The target, a bacterial DUF1330 domain-containing protein: MKVMMQVECRDWDHWKKAYDAHAPVRVGFQQDIFVGHEAENPNNVVLIVEIPSMEAMQEFMQRPDNAKAIADSGVNVESIKVTPLAD

The starting design, an 86-residue minibinder: MEEEELKEILKVQVLFAIRFYQVGISVGKVITYIYKTFKRLKKQYPKKDLIKALIKLYKEFIKTHKKLKDLIDLLFRSALRALDDD

Modelled complex:
């Protein structure tokens, strides 16, 4: 299933570097369809990803190493938005 | 310093539980998600540090998410139960 995720970051380059460094942890769970930001606001991150299910996303999010990576990526955690997509 | 860093890690975990609920995942499933999450966290961080950070996070969330107080109470009770469960 496809999911869009949105989050504000303090700095796009820092966030993207952290995201890419964490990529090995996502192997087997997530395929990136789009990794970017709003054209007119580089601090507004937009992800579109393919995942097996929302249950798989829950299992992945339970990982403490993933939670720490998100916390260290320079994001406003309160701004995190998850939007399941239909096609 | 370590308490504030740990609070941010917990904030990610609890916020995703809220986001899962908001996209239609049942309350029972997000309670279980938090329980399993805190059982895992207990393996990596001292229980006393987790409790301290959780209390600080709770005080923040009841102020910033007033409309979600009932859900927040359920999630934090689940987290505390996981930390006490041996």
């Amino acid at each position: 299933m496809k999911v869009m995720m949105q989050v504000e970051c303090r700095d796009w380059d820092h966030w993207k570097k952290a995201y890419d460094a964490h990529a090995p942890v996502r192997v087997g769970f997530q395929q990136d369809i789009f990794v970017g930001h709003e054209a007119e606001n580089p601090n507004n991150v937009v992800l579109i990803v393919e995942i097996p299910s929302m249950e798989a996303m829950q299992e992945f999010m339970q990982r403490p190493d993933n939670a720490k990576a998100i916390a260290d990526s320079g994001v406003n955690v309160e701004s995190i938005k998850v939007t399941p997509l239909a096609d | 310093m370590e308490e504030e860093e740990l609070k941010e890690i917990l904030k990610v975990q609890v916020l995703f539980a809220i986001r899962f609920y908001q996209v239609g995942i049942s309350v029972g499933k997000v309670i279980t998600y938090i329980y399993k999450t805190f059982k895992r966290l207990k393996k990596q961080y001292p229980k006393k540090d987790l409790i301290k950070a959780l209390i600080k996070l709770y005080k923040e969330f009841i102020k910033t998410h007033k409309k979600l107080k009932d859900l927040i109470d359920l999630l934090f009770r689940s987290a505390l139960r996981a930390l006490d469960d041996d």

The site on the target ran from a helical stretch bearing M54, M57, Q58, M61 and Q62, through P64, A67, I70 and A71, to V77, E78, the loop residue I80 and a strand carrying V82 and P84. It was largely nonpolar, with charges at target E55, K68 and E78. The binder laid helix 1 along this surface, while its helix 2 met the target between E55 and P64.

All structures and effects described here were predicted by a model, and none was tested by experiment. Each mutant carried a replacement in the binder and was compared with the template, meaning the best design up to that point.

F16->V replaced a helix 1 ring that lay against target M61, I70, I80 and V82. The mutant was strongly disfavored by the calculation. It could not be placed on the target with confidence, so its contacts were unknown. Valine is nonpolar but much shorter than phenylalanine, and it probably could not span the space between the target's helices and its strand.

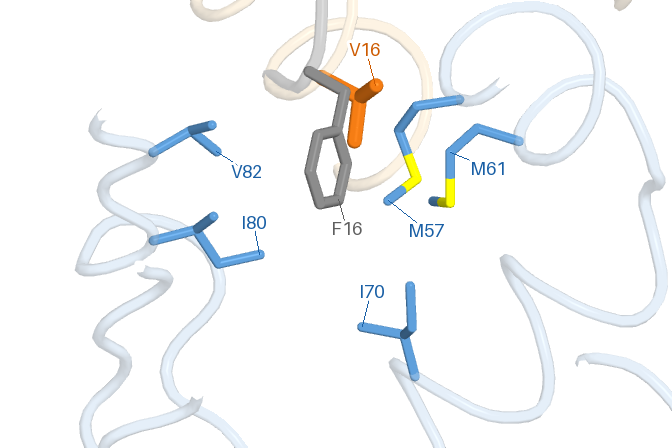
Binder F16->V, with the old side chain in gray, the new one in orange, and target M57, M61, I70, I80 and V82 in blue. The close-ups each come from a single predicted structure, whose polar contacts are dashed; the text goes by what most predictions agree on, which may be fewer bonds.

One turn along, F20->E changed a residue that rested on target M54, M57, Q58 and M61. This was predicted to impair binding severely. The glutamate still reached target M54 and hydrogen-bonded to Q58, but it left M57 and M61, and binder F16 shifted away from target I80. A hydrogen bond was probably poor compensation for putting a charge where a ring had covered methionines.

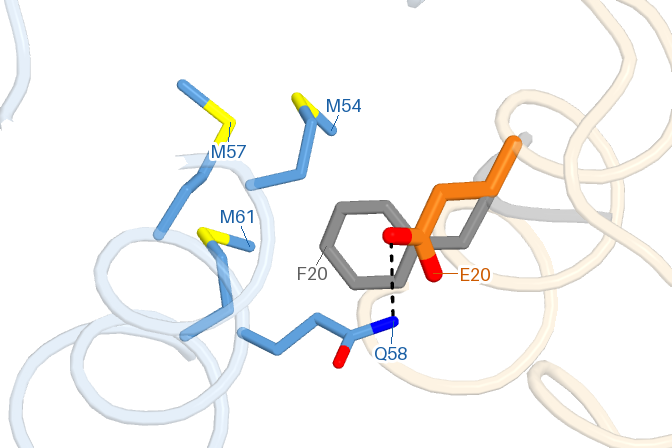
Binder F20->E beside target M54, M57, Q58 and M61.

V12->T altered a helix 1 valine nestled among target A67, I70, A71 and V77. The result was a far poorer predicted binder, for which no reliable bound arrangement emerged. Threonine has nearly the shape of valine, with a hydroxyl in place of a methyl, so the likely cost was burying a polar group in a nonpolar hollow.

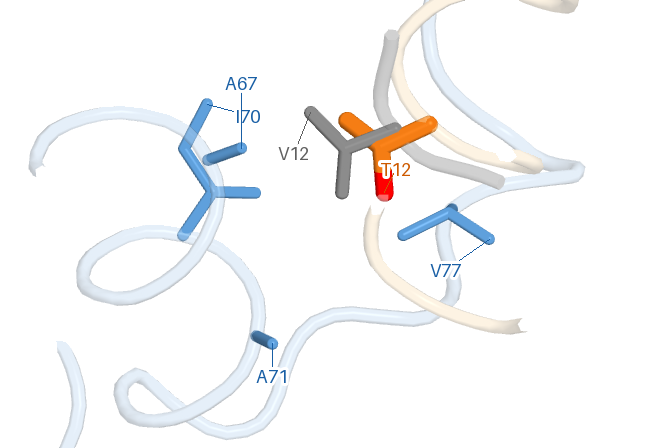
Binder V12->T among target A67, I70, A71 and V77.

E5->R reversed a charge near the start of helix 1, where the glutamate formed a salt bridge with target K68 and sat close to the like charge of target D72. The replacement was predicted to be harmless, and the template stayed as it was. Arginine paired with target D72 and now faced the like charge of K68. One attraction and one repulsion had apparently been traded for their counterparts.

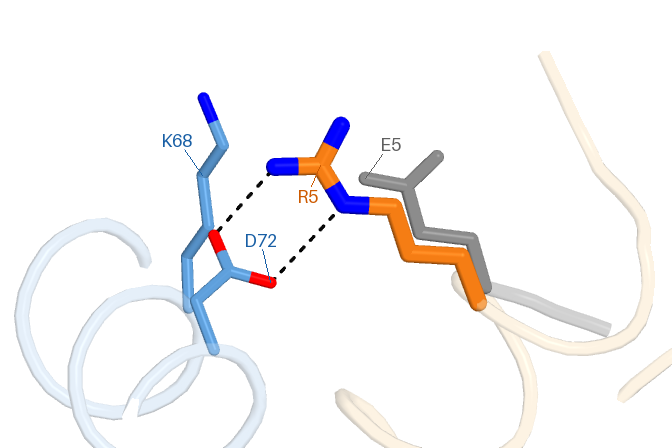
Binder E5->R with target K68 and D72.

In the loop after helix 3, H65->K replaced a histidine that hydrogen-bonded to target E78. The calculation disfavored this mutant. Lysine made a salt bridge with the same glutamate, but binder K11 lost touch with target V77, and binder L15 with target I80. The new charge pair may have been worth less than the helix 1 packing that was disturbed.

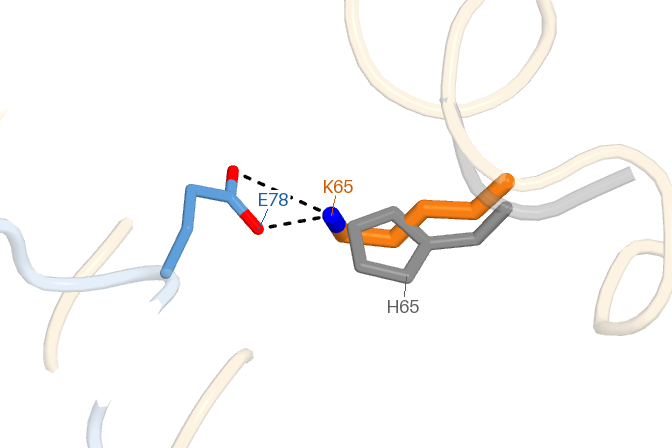
Binder H65->K next to target E78.

E5->I put a nonpolar side chain in place of the glutamate that paired with target K68 near D72. It was expected to hurt considerably. Isoleucine made no lasting contact with the target, and binder L15 came away from target I80. Since arginine had been tolerated, the trouble may have been a greasy residue in charged surroundings, although the contacts hardly explained so large an effect.

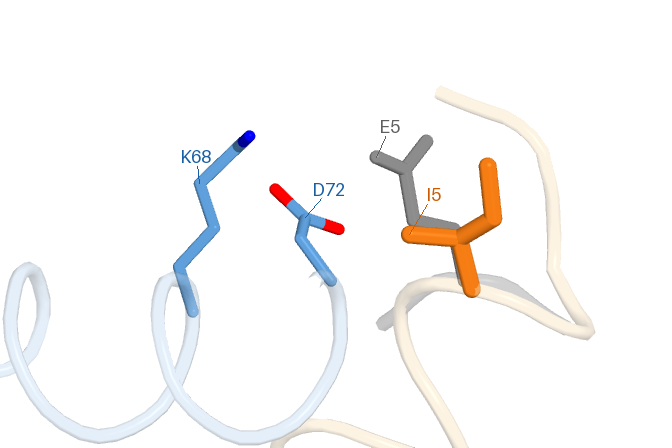
Binder E5->I with target K68 and D72.

E5->D kept the negative charge but shortened the side chain that reached target K68. Predicted binding was essentially unchanged, and the template retained its glutamate. Aspartate had no steady partner on the target either, so the salt bridge appeared dispensable. Glutamate, aspartate and arginine all carry a charge and interact well with water, which may have been what set them apart from isoleucine.

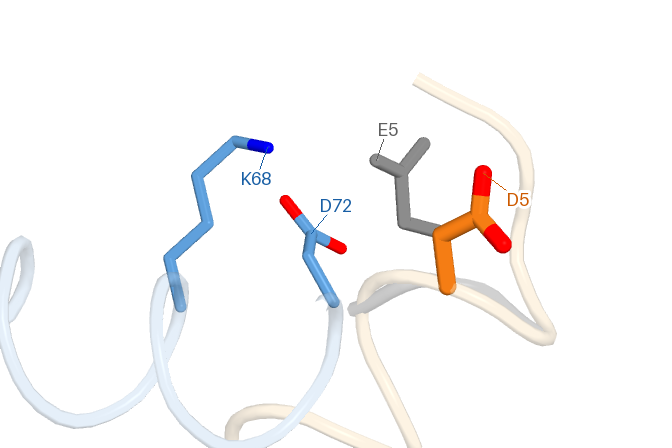
Binder E5->D with target K68 and D72.

V12->L added a carbon and moved the branch point of the side chain held by target A67, I70, A71 and V77. This was predicted to be very harmful, and the model found no convincing placement for the binder. Leucine is fully nonpolar, so the result suggested that the hollow selected for size and shape as well as for the absence of a polar group.

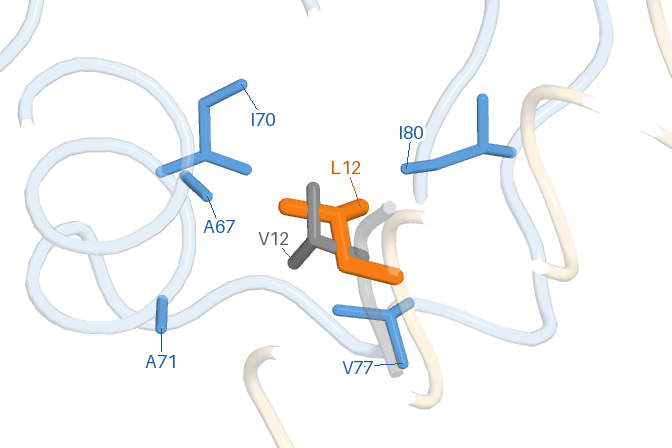
Binder V12->L among target A67, I70, A71, V77 and I80.

L15->V shortened a helix 1 residue that touched target V77, E78 and I80. It was predicted to improve binding, and the mutant became the template. Valine stayed on target V77 and E78 but gave up I80. Elsewhere, binder F16 gained target M57, and binder K11 no longer leaned on target E78. The smaller side chain may have let the helix settle more comfortably, though the contacts gave no clear cause.

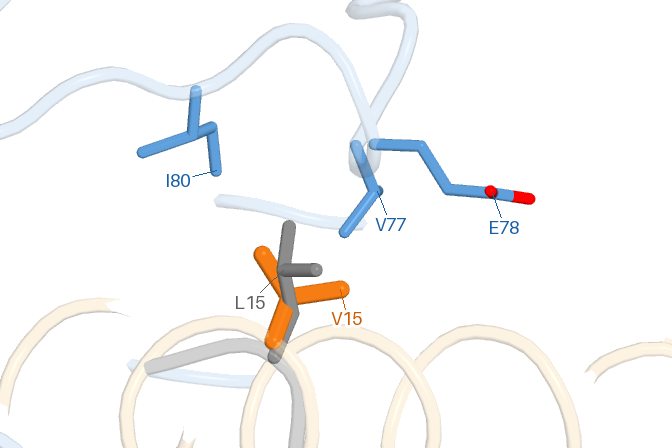
Binder L15->V beside target V77, E78 and I80.

On the template carrying V15, V12->W introduced a bulky ring where valine met target A67, I70, A71 and V77. The calculation strongly disfavored it. Tryptophan spread to target M61, V75 and I80 while leaving A71, but binder Q13 lost its contact with target A67, and binder F16 lost target M57 and I70. The ring probably crowded its neighbors out of position. Together with threonine and leucine, it pointed to a space suited to a small, nonpolar side chain.

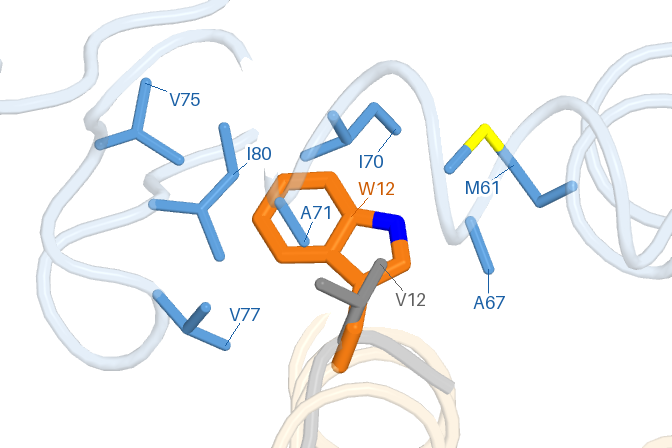
Binder V12->W among target M61, A67, I70, A71, V75, V77 and I80.

Q13->I replaced a helix 1 glutamine that lay on target A67 and hydrogen-bonded to the backbone of target M61. This mutant was a better predicted binder and became the template, now carrying L15->V + Q13->I. Isoleucine kept the contact with target A67 without the hydrogen bond. In helix 2, binder T37 met target Q62 and binder K29 paired with target E55, while in helix 1 F16 left target M57. A nonpolar side chain plausibly suited the alanine better and helped helix 2 to seat.

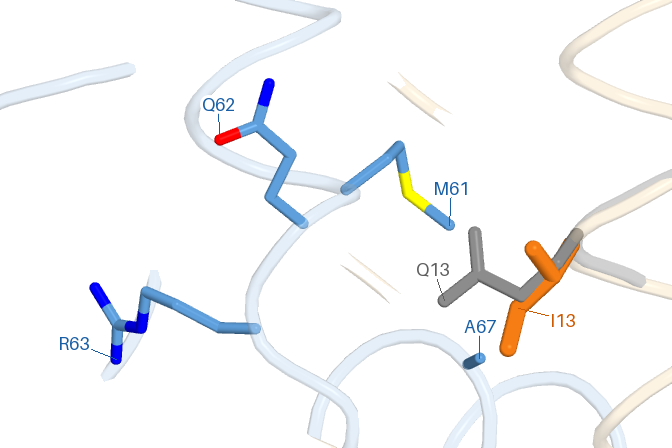
Binder Q13->I with target M61, Q62, R63 and A67.

T64->K placed a positive charge in helix 3, where threonine only grazed target E78. It was expected neither to help nor to hurt and was not carried forward. The lysine did form a salt bridge with target E78. Such pairs often yield little at a protein surface, where water competes for both charges, and that may have been the case here.

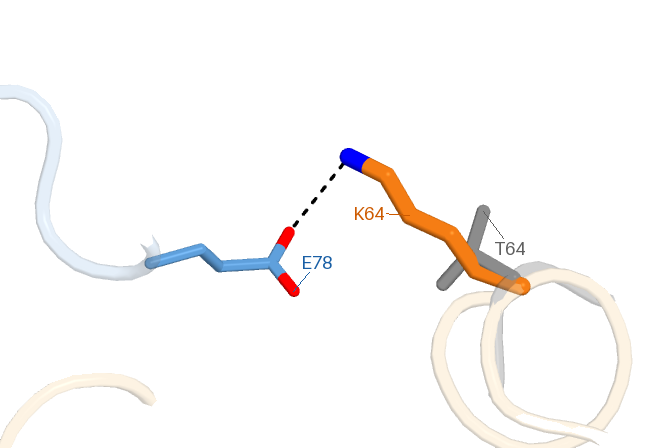
Binder T64->K next to target E78.

In helix 2, Y33->N removed a ring that stretched across target Q58, M61 and Q62. The replacement was predicted to be harmful. Asparagine reached only target Q58. Binder K36 also lost contact with target Q62, and binder R40 lost its hydrogen bond to that residue's backbone. The ring seemed both to cover target M61 and to support the neighboring helix 2 contacts.

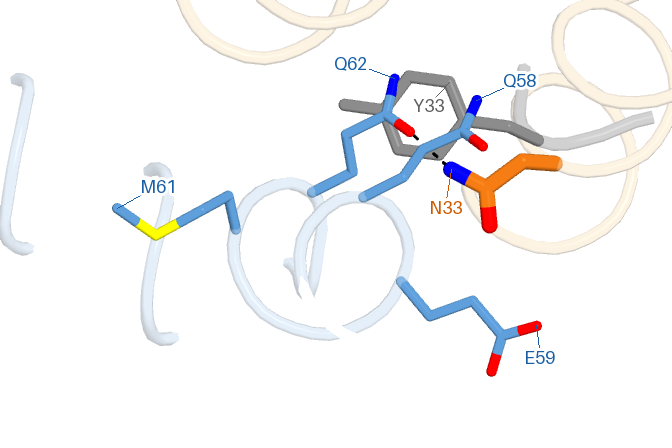
Binder Y33->N beside target Q58, E59, M61 and Q62.

I34->L changed the branching of a helix 2 residue that had no persistent contact with the target. The mutant was a poorer predicted binder. Leucine just brushed target Q62, and the hydrogen bond from binder R40 to the backbone of that glutamine disappeared. Altered packing within the binder may have nudged helix 2, an indirect effect that the interface contacts could not confirm.

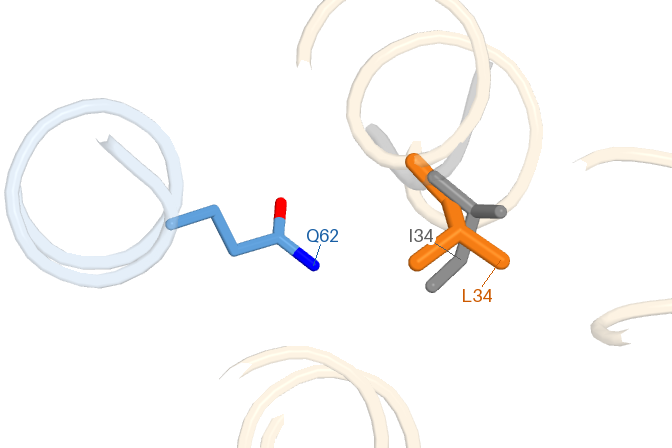
Binder I34->L near target Q62.

L80->F enlarged a residue in the binder's helix 4 that lay away from the target. The calculation was indifferent to it, and the template kept leucine. Phenylalanine likewise made no steady target contact, although binder V23 picked up target M54. The binder presumably absorbed the ring without much change to its binding face.

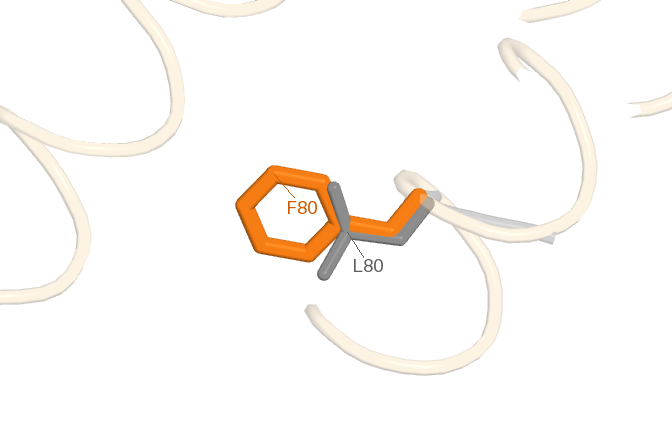
Binder L80->F, with no target residue close enough to be drawn.

Y33->A cut the side chain that covered target Q58, M61 and Q62 back to a methyl group. This was predicted to impair binding. Alanine touched only target Q58, and binder K36 and R40 both let go of target Q62. Gains elsewhere, including a salt bridge from binder K11 to target E78, did not make up the difference. Polar asparagine and nonpolar alanine had fared alike, which implicated the missing ring.

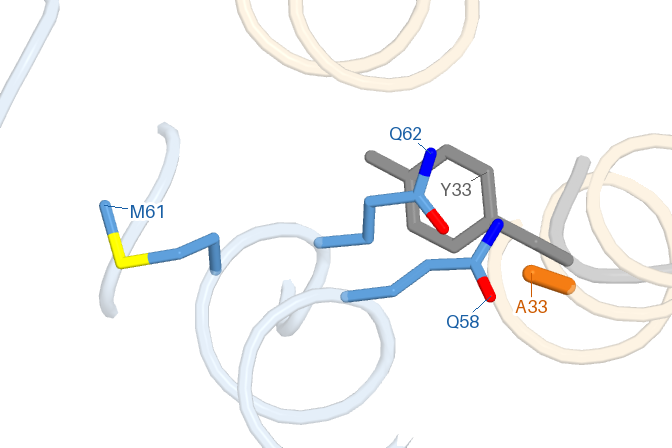
Binder Y33->A beside target Q58, M61 and Q62.

K11->I replaced a helix 1 lysine that, in this template, rested against target V77. The change was expected to hurt. Isoleucine held that contact, and binder E5 and V23 gained target K68 and V82 respectively, while binder I9 lost target A67. These shifts did not readily explain the outcome. The lysine's charge may have been useful near target E78 even without a steady salt bridge.

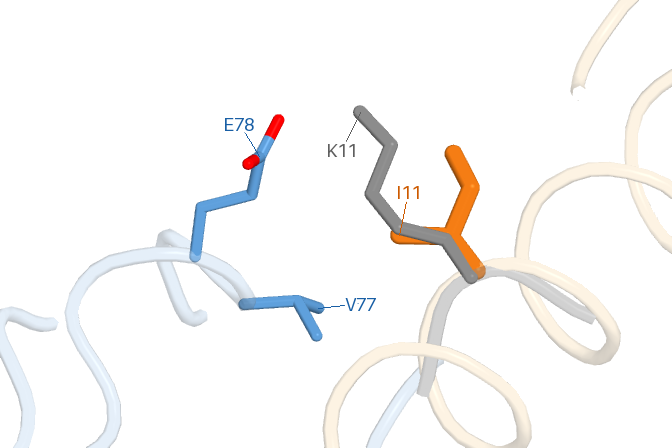
Binder K11->I with target V77 and E78.

At the end of helix 1, V23->M lengthened a side chain that touched target P84. It was predicted to be harmless but offered no clear gain, and it was not adopted. Methionine kept target P84 and added M54 and V82. Meanwhile binder R19 left target V82, and binder R40 lost its hydrogen bond to the backbone of target Q62, so the gains and losses may have cancelled.

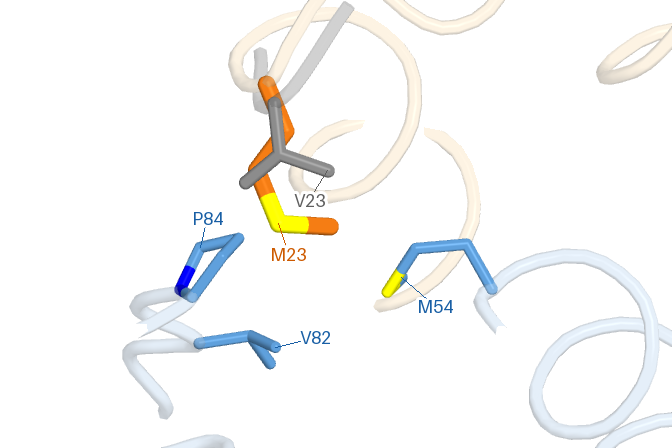
Binder V23->M among target M54, V82 and P84.

Y33->F took only the hydroxyl from the ring lying on target Q58, M61 and Q62. Predicted binding stayed about level, and tyrosine remained in the template. Phenylalanine made the same contacts, with no changes elsewhere. Set beside the asparagine and alanine mutants, this suggested that the ring did the work and the hydroxyl added little.

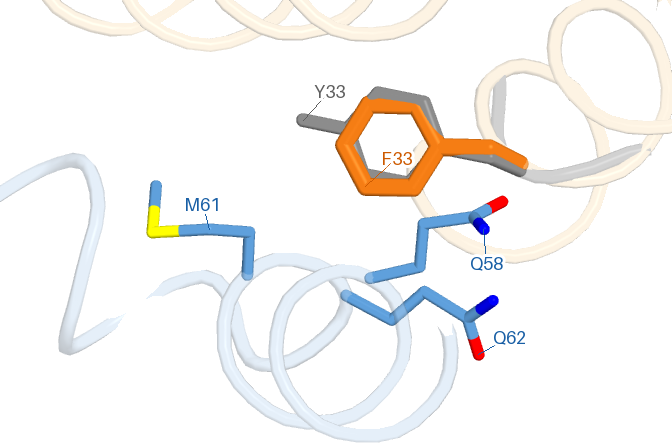
Binder Y33->F beside target Q58, M61 and Q62.

The best design overall carried L15->V + Q13->I. It was a far better predicted binder than the starting design, and its interface was modelled with confidence.

Its sequence: MEEEELKEILKVIVVFAIRFYQVGISVGKVITYIYKTFKRLKKQYPKKDLIKALIKLYKEFIKTHKKLKDLIDLLFRSALRALDDD

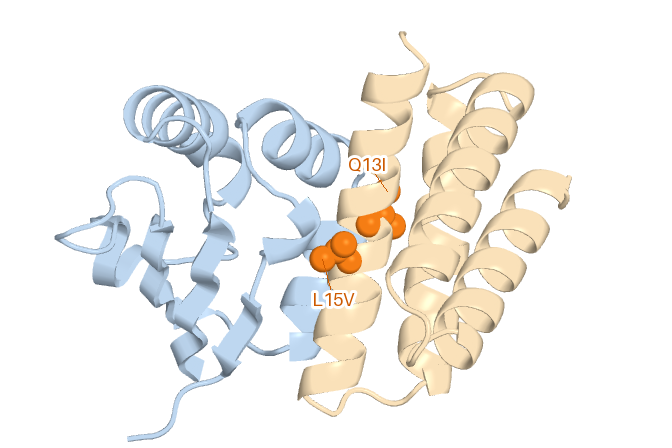
The whole final complex, with the target in pale blue, the binder in pale orange, and the changed binder side chains I13 and V15 as orange spheres.

For this target, the predictions favored a closely fitted nonpolar face on helix 1. Binder V12 sat among target A67, I70, A71 and V77, and both the polar and the larger replacements were strongly disfavored there. Binder F16 covered target M61, I70 and I80, and binder F20 covered target M54, M57, Q58 and M61. Large nonpolar rings appeared to suit both positions, though each was compared with only one alternative. The predicted gains came beside this core, from isoleucine at binder position 13 and valine at 15.

On the binder's helix 2, the predictions favored an aromatic ring at 33, either tyrosine or phenylalanine, and isoleucine over leucine at 34. Around target V77 and E78, they preferred binder K11 and H65 to the replacements tried. Binder R19 hydrogen-bonded to the backbone of target E78 and I80, but it was never varied, so its contribution remained unknown. Binder position 5 accepted either charge.

The changes to avoid in the binder, by these calculations, were polarity or extra bulk at 12, a small side chain at 16 or 33, a negative charge at 20, and isoleucine in place of the charges at 5 and 11. New salt bridges from positions 5, 64 and 65 brought no predicted benefit, whereas both improvements came from modest, branched nonpolar side chains on helix 1.